Mutations in a minibinder for CheW

The target is the purine-binding chemotaxis protein CheW from Brockia lithotrophica, and the binder is an 87-residue minibinder.

Target sequence: MELLRTEGKEGRERESKFVFFRLGSEMYGVDVRYVRSIERLGAVTRVPHSPPYVRGVMNLRGSVIPLVDLRLRLGLPAGETSERTRVLIVNLGDKEIGYIVDEANDVRDLTEASVEPTPEVAKTERARYLAGVARIGEELVLLLDLTRILNEEETQELEEMR

Starting binder sequence: MDWEEFREKLLRRGIYDSAIDDAFEEIAGEPGGEEKLERVLEVLEELSDEEMEEYREYYEENYDEEPREAARRLLERLDEEYRRRRQ

This is the structural model for those sequences.
């Protein structure tokens, strides 16, 4: 994860802040620097012929935001929305994407030392999107690399929905 | 006033959304608004997780009716908490 590349000078902490969210029973984290806001899931307009992991688009203060069902993108079983459902509005360059997650309400610092490589035995379809894992208390948090979630072609397809 | 700092502190508490942006802009444009937002920032540093949960619950209960108004009321209540602590 390049986002943990901080100076190794004495007296400086190598930390990055992460937004923690849940997909099913598992906790995930993404670098807060990419997160614009955490929204409730609004009215969704479906887009014909979109990829399976695209829920549609949502209007956010006049902006049309494509919505990615993160469970489906990571190869997890589909879930039901609830009052706790959130949309992570993420900026990647000049693009805004909404990632639908089951719950999101925590932001914490992680040090480079607390991040470990993804365990070999835990690797699944989603492993290609992971930057590593972190242990927070007794919980294991799966750190996503937002630059790996969608390739350039997929990102361009979302941009055309705006 | 540093918008990124404000956003980060509320994000750390899990409640920063676009309605909060709108409320921030509205308040910042009022007489004394920037000072009010600075007080909100300070009290956010002081609140325990348990204390903050009460504000989060308030916001969630009122969001569906009028998101912008709920966000404004949340910020006003945090300012009131700041002032109460400095009695």
């Amino acid at each position: 994860m390049e986002l943990l590349r901080t100076e190794g000078k004495e007296g400086r902490e190598r930390e990055s802040k992460f937004v923690f969210f849940r997909l099913g029973s598992e906790m995930y984290g993404v670098d807060v620097r990419y997160v614009r806001s955490i929204e409730r899931l609004g009215a969704v307009t479906r887009v014909p012929h979109s990829p399976p992991y695209v829920r549609g688009v949502m209007n956010l203060r006049g902006s049309v935001i494509p919505l990615v069902d993160l469970r489906l993108r990571l190869g997890l079983p589909a879930g039901e929305t609830s009052e706790r459902t959130r949309v992570l509005i993420v900026n990647l360059g000049d693009k805004e994407i909404g990632y639908i997650v089951d719950e999101a309400n925590d932001v914490r610092d992680l040090t480079e030392a607390s991040v470990e490589p993804t365990p070999e035995v835990a690797k699944t379809e989603r492993a290609r999107y992971l930057a590593g894992v972190a242990r927070i208390g007794e919980e294991l948090v799966l750190l996503l690399d937002l630059t790996r979630i969608l390739n350039e072609e997929e990102t361009q397809e979302l941009e055309e929905m705006r | 006033m540093d918008w990124e700092e404000f956003r980060e502190k509320l994000l750390r508490r899990g409640i920063y959304d676009s309605a909060i942006d709108d409320a921030f802009e509205e308040i910042a444009g009022e007489p004394g608004g920037e000072e009010k937002l600075e007080r909100v920032l300070e009290v956010l540093e002081e609140l325990s997780d348990e204390e903050m949960e009460e504000y989060r619950e308030y916001y969630e209960e009122n969001y569906d009716e009028e998101p912008r108004e709920a966000a404004r009321r949340l910020l006003e209540r945090l300012d009131e908490e700041y002032r109460r602590r400095r009695q």

The structures and binding outcomes below are all computed, the outcomes being estimated from predicted interfaces; none has been measured in a laboratory.

Trial 1. Answer with up, down, or flat: how does the L11H/E60D variant of the starting design affect binding?

Prediction: Down. The variant is expected to bind worse, so the working design is still the starting one. Binder residue 11 is in helix 1 and residue 60 in helix 4. The model cannot place either version reliably on the target, so there are no trustworthy contacts to explain the drop. One possible factor is that histidine is more polar than leucine.

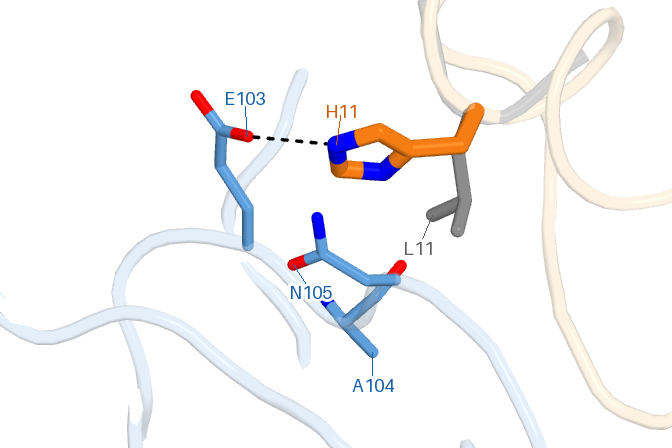
Close-up of L11H near target Glu103, Ala104 and Asn105, with the old side chain gray, the new one orange and the target's residues blue; the old binder is laid onto the new pose. In every panel, a dashed line is a polar contact in that particular model; the text counts only contacts that most of the models share.

Trial 2. Would you expect D17H to help this binder engage the target?

Prediction: No, it should hinder engagement. The working design is unchanged. Binder Asp17 sits in the loop after helix 1. The mutation replaces a small, negatively charged side chain with a larger ring, but with no dependable placement before or after, the contacts cannot say why that matters.

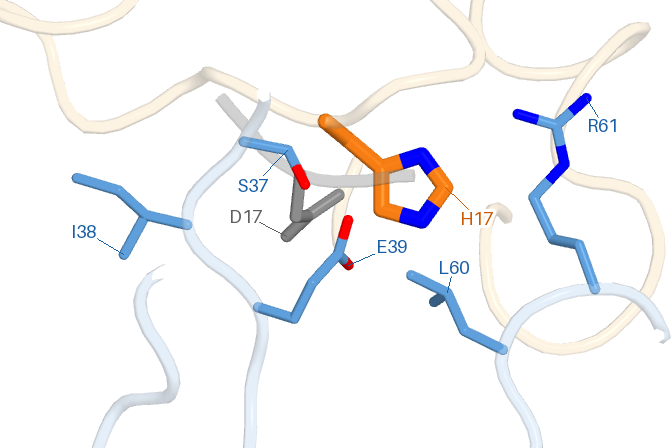
Close-up of D17H with target Ser37, Ile38, Glu39, Leu60 and Arg61.

Trial 3. Quick question: does L11H/D17N make the binder bind the target better?

Prediction: No, it is expected to bind worse, and neither mutation is kept. Asparagine is close to aspartate in size but lacks its charge, while L11H again puts a more polar side chain in helix 1. The two are made together and the placement is uncertain, so the loss cannot be assigned to either.

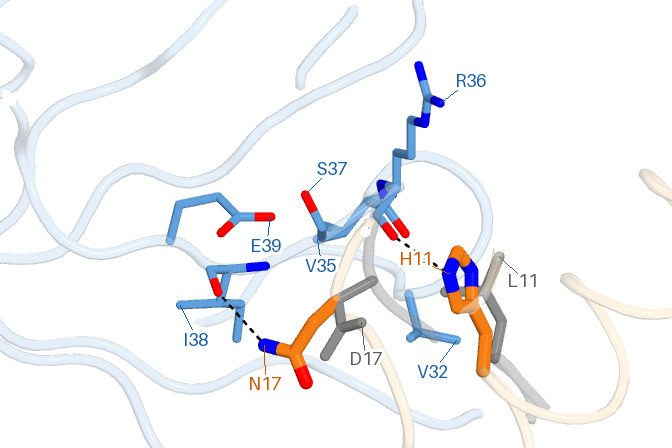
Close-up of L11H and D17N with target Val32, Val35, Arg36, Ser37, Ile38 and Glu39, the old binder laid onto the new pose.

Trial 4. Up, down, or flat: what does E8W/D17K do to binding?

Prediction: Down. The modelled binding is worse, and the working design stays as it was. Both mutations remove a negative charge from the binder: Glu8 in helix 1 becomes a large aromatic residue, and Asp17 becomes a positively charged one. That may suit a target with many basic residues poorly, though no reliable contacts are available to test the idea.

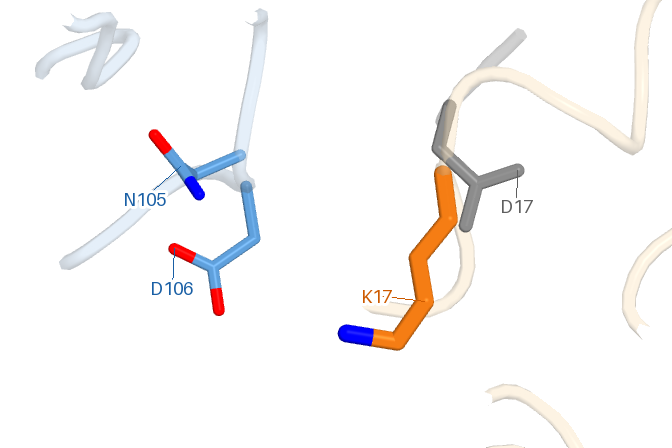
Close-up of D17K with target Asn105 and Asp106, the old binder laid onto the new pose.

Trial 5. Would you expect K9E/R13H to help the binder engage the target?

Prediction: Yes, it should help. Both mutations, in helix 1, are carried into the working design. The model now places the binder with confidence, yet neither Glu9 nor His13 holds a lasting contact with the target. The contacts therefore do not explain the gain, and the pair cannot be separated.

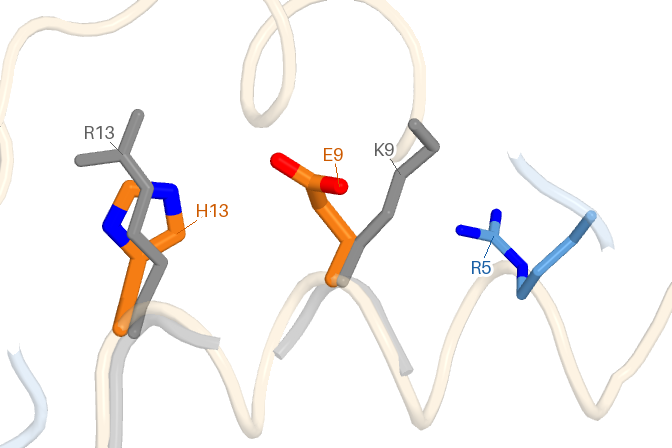
Close-up of R13H and K9E with target Arg5, the old binder laid onto the new pose.

Trial 6. Quick question: does Y16N/D64N improve binding to the target?

Prediction: No, it is expected to bind far worse, and the working design keeps Tyr16 and Asp64. Before the change, loop residue Tyr16 rests against target Ser37, and its backbone hydrogen-bonds with the backbone of target Ile38. Asp64, in helix 4, forms a salt bridge with target Arg40. Afterward the model has no reliable placement. Losing an aromatic ring and a negative charge probably contributes, in shares that cannot be told apart.

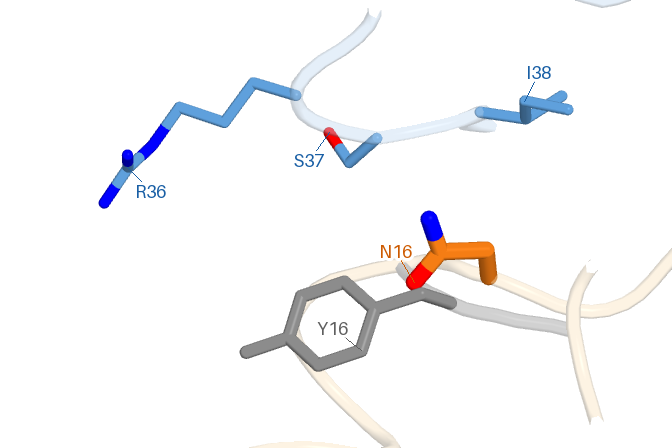
Close-up of Y16N with target Arg36, Ser37 and Ile38.

Trial 7. Up, down, or flat: how does I15L affect binding?

Prediction: Flat. Binding is expected to stay about the same, and Ile15 remains in the working design. This loop residue has no lasting target contact in either form, and the two side chains are alike in size and greasiness, which fits a neutral result. Elsewhere, binder Arg7 loses a hydrogen bond to the backbone of target Arg36, and binder Arg12 moves off target Lys17.

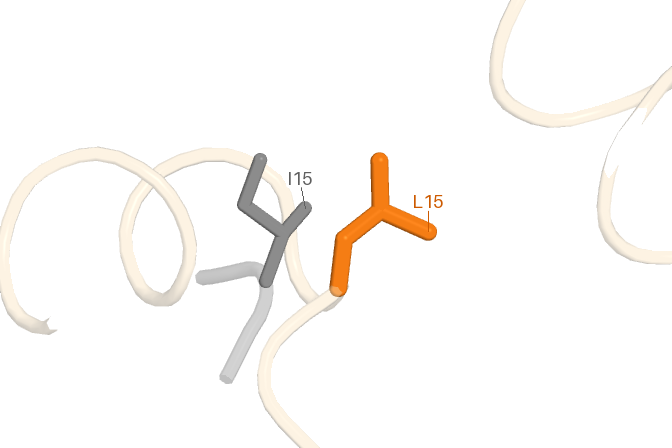
Close-up of I15L, with no target residue close enough to be drawn.

Trial 8. Would you expect E4Q/E8K to help this binder engage the target?

Prediction: No, it should hinder engagement, and the working design does not change. In helix 1, Glu4 forms a salt bridge with target Arg36, whereas Glu8 has no steady partner at this stage. The variant loses its dependable placement. Glutamine cannot supply the charge that glutamate offers Arg36, a likely part of the loss, but E8K may matter too.

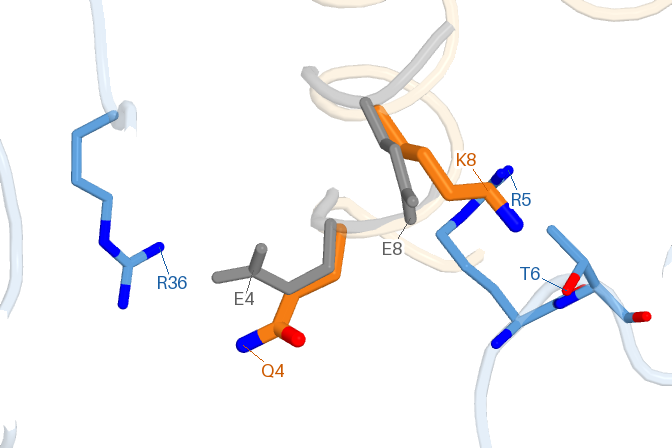
Close-up of E8K and E4Q with target Arg5, Thr6 and Arg36, the variant laid onto the earlier design's pose.

Trial 9. Quick question: does L41R/Y63R make the binder bind better?

Prediction: No, it is predicted to bind worse, and neither mutation is kept. Tyr63, in helix 4, lies against target Arg40; Leu41, in helix 3, has no steady target contact. No reliable placement survives. Arginine at position 63 would set one positive charge near another, which may be part of the problem.

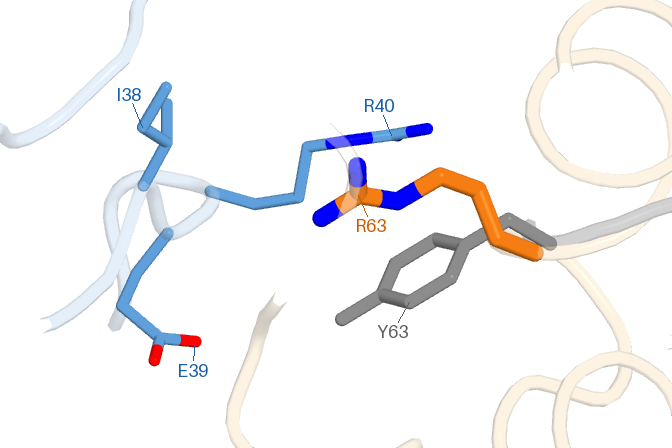
Close-up of Y63R with target Ile38, Glu39 and Arg40, the variant laid onto the earlier design's pose.

Trial 10. Up, down, or flat: what is the effect of E4Y/Y63I?

Prediction: Down. Binding is expected to be worse, and the working design stands. The original Glu4 pairs with target Arg36, and Tyr63 covers target Arg40. The variant gives up a negative charge at one site and an aromatic ring at the other, and its placement becomes unreliable. Either loss could be responsible.

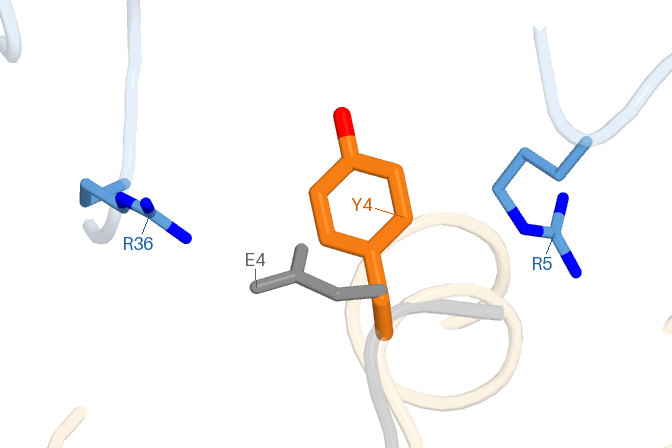
Close-up of E4Y with target Arg5 and Arg36, the variant laid onto the earlier design's pose.

Trial 11. Would you expect E5M/F6D/E8D/L11R to help the binder engage the target?

Prediction: No, it should hinder engagement, and all four helix 1 mutations are dropped. Only Leu11 has a steady target contact beforehand, against Val32 and Arg36. A charged arginine is a poor match for the greasy part of that site, a plausible cause, but with four changes and no dependable placement it remains unproven.

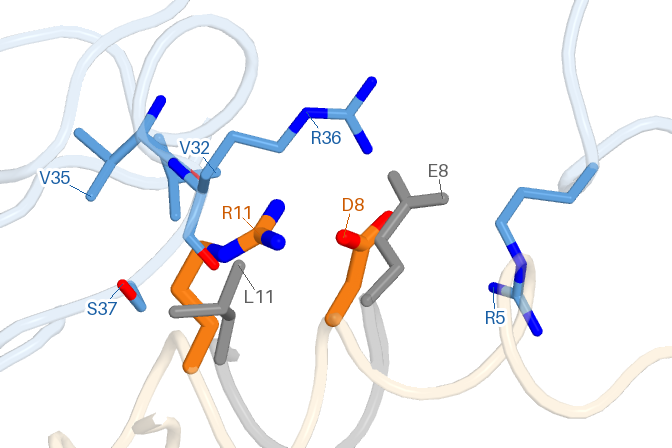
Close-up of L11R and E8D with target Arg5, Val32, Val35, Arg36 and Ser37, the variant laid onto the earlier design's pose.

Trial 12. Quick question: does W3R/A19P/D21Q/E66D improve binding?

Prediction: Yes, binding is expected to go up by a large margin, and all four mutations join the working design. In helix 2, Asp21 has a salt bridge with target Arg61; Gln21 replaces it with a hydrogen bond and still rests against that arginine. Pro19 gains a slight contact with target Glu39. Residues 3 and 66 have no steady target contact before or after. These small differences do not account for so large a gain, and no single mutation can claim it.

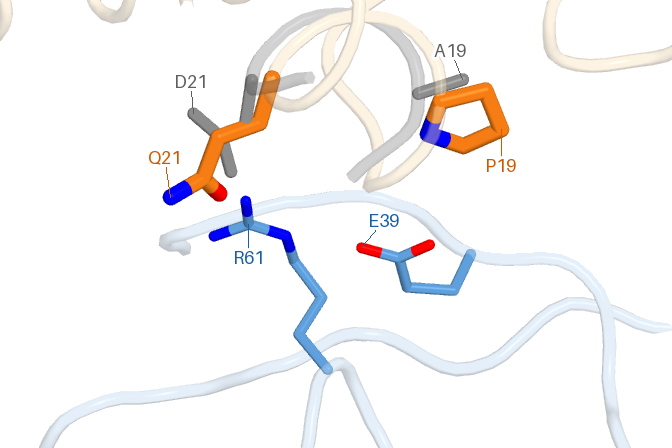
Close-up of D21Q and A19P with target Glu39 and Arg61.

Trial 13. Up, down, or flat: how does R7K/L11I/R12L/E60L affect binding?

Prediction: Down, and by a large margin. The working design keeps its original four residues. The binder shifts on the target: position 11 trades contacts with Val32, Val35 and Ile38 for Ile38 and Val107, and position 12 moves from Lys17 to Asp106. Elsewhere, binder Glu25 loses a salt bridge with target Arg61. The altered side-chain shapes in helix 1 may favor the shift, but the four effects cannot be separated.

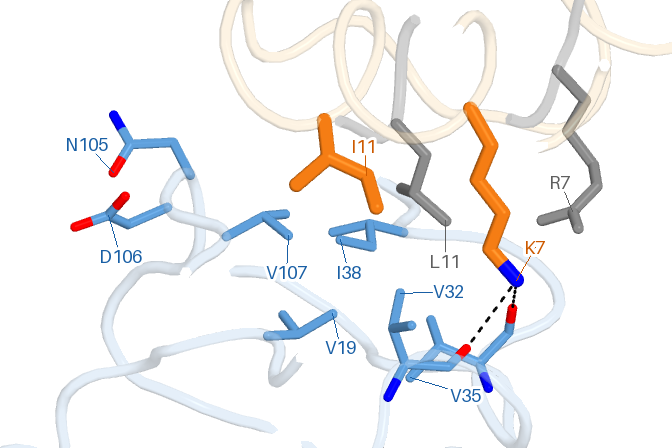
Close-up of L11I and R7K with target Val19, Val32, Val35, Ile38, Asn105, Asp106 and Val107.

Trial 14. Would you expect I15L, now made in the current working design, to help engagement?

Prediction: Yes, it should help, and Leu15 is carried forward. The same mutation looked neutral in an earlier background, so its predicted effect depends on the rest of the binder. Residue 15 still has no lasting target contact. Around it, binder Glu5 and Glu8 gain salt bridges with target Lys17 and Arg14, while Gln21 loses its hydrogen bond to Arg61. The added charge pairing may explain the gain.

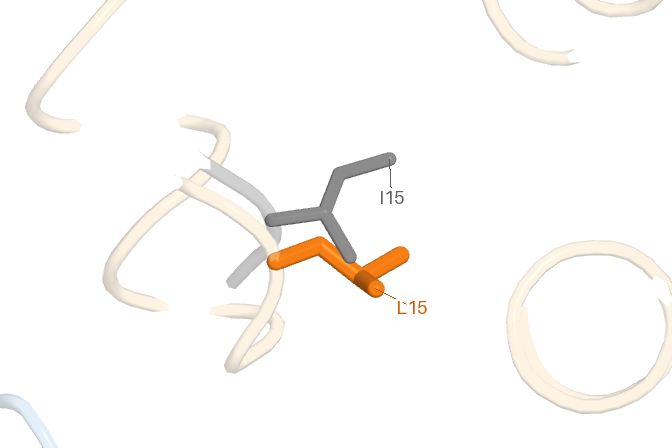
Close-up of I15L, with no target residue close enough to be drawn.

Trial 15. Quick question: does E5A/D49A make the binder bind the target better?

Prediction: Yes, binding is expected to go up, and both mutations are kept. Ala5 gives up the salt bridge with target Lys17, so that pairing seems dispensable. In helix 4, Ala49 still touches target Val107, adds Arg108, and hydrogen-bonds to Asp109 through its backbone. Removing a negative charge near Asp109 may help, though the two mutations are not tested apart.

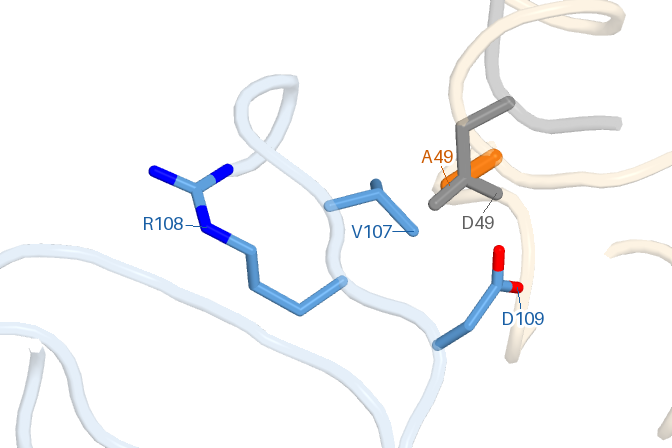
Close-up of D49A with target Val107, Arg108 and Asp109.

Trial 16. Up, down, or flat: what does D17M do to binding?

Prediction: Down, and by a large margin. Asp17 stays in the working design. It makes only slight contact with target Ser37, Ile38 and Glu39, yet the variant has no reliable placement. Methionine is larger and uncharged, which may not suit this loop, but such light contacts do not fully explain the size of the loss.

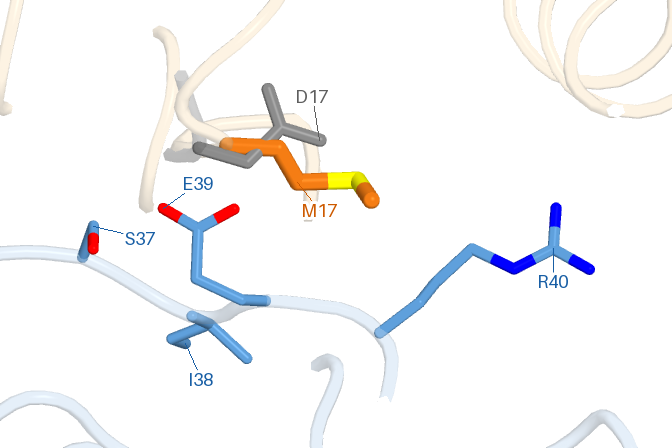
Close-up of D17M with target Ser37, Ile38, Glu39 and Arg40.

Trial 17. Would you expect R12M/L15Y to help the binder engage the target?

Prediction: No, it should hinder engagement severely, and the working design keeps Arg12 and Leu15. Met12 still rests against target Lys17, while Tyr15 loses a slight contact with target Ile38. Nearby, Glu9 loses its salt bridge with Lys17, and Ala49 moves off Val107. The bulkier tyrosine may disturb the fit, but R12M could be equally to blame.

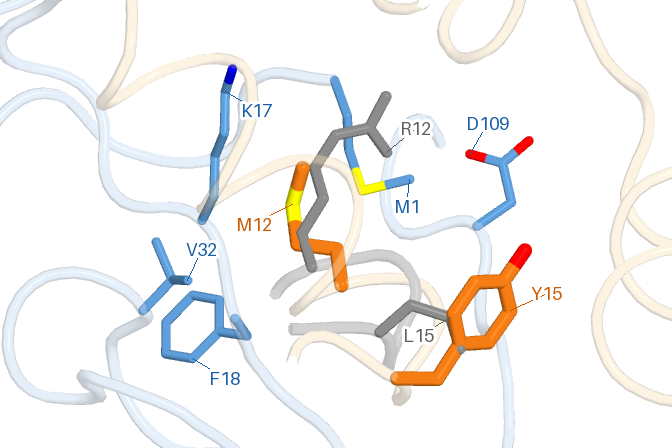
Close-up of R12M and L15Y with target Met1, Lys17, Phe18, Val32 and Asp109.

The best design overall is therefore the one from trial 15, which carries W3R/E5A/K9E/R13H/I15L/A19P/D21Q/D49A/E66D. It is predicted to bind far better than the starting design, through a confidently modelled interface.

Final binder sequence: MDREAFREELLRHGLYDSPIQDAFEEIAGEPGGEEKLERVLEVLEELSAEEMEEYREYYEENYDEDPREAARRLLERLDEEYRRRRQ

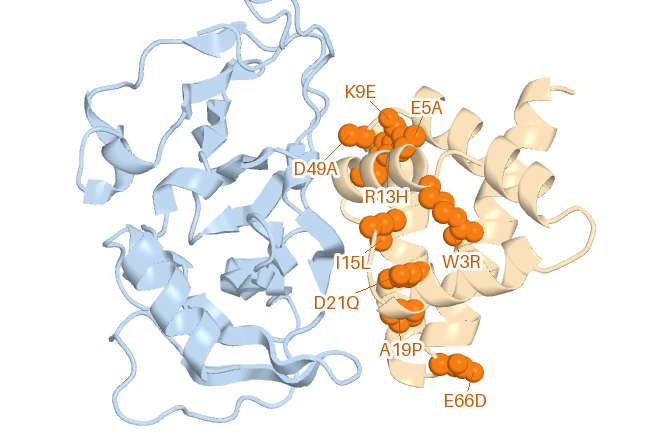
The whole final complex, with the target pale blue, the binder pale orange, and the side chains that differ from the start shown as orange spheres.

What does this target want from a binder? The predictions favor a greasy residue at the center of helix 1, with acidic and aromatic residues around it. Leu11 lies against target Val19, Val35, Ser37 and Ile38; histidine, arginine and isoleucine there all came with losses, though always alongside other mutations. Acidic side chains suit the target's basic residues: Glu8 pairs with Arg14, Glu9 with Lys17, and Asp22 with Arg61. Not every acid is needed, since E5A and D21Q both belong to variants that improved.

The predictions also favor keeping Tyr16 by Ser37 and Ile38, Tyr63 against Arg40, and Arg12 beside Lys17, although each was changed only in combination. Asp17 has the clearest support: histidine or methionine alone lowered predicted binding. Small Ala49 fits beside Val107 and Arg108. The changes to avoid are polar or charged replacements for Leu11, loss of the aromatic rings at 16 and 63, and any substitution at Asp17 like those tried. Position 15 favors leucine in the later background, but a residue that is neutral in one design may matter in another.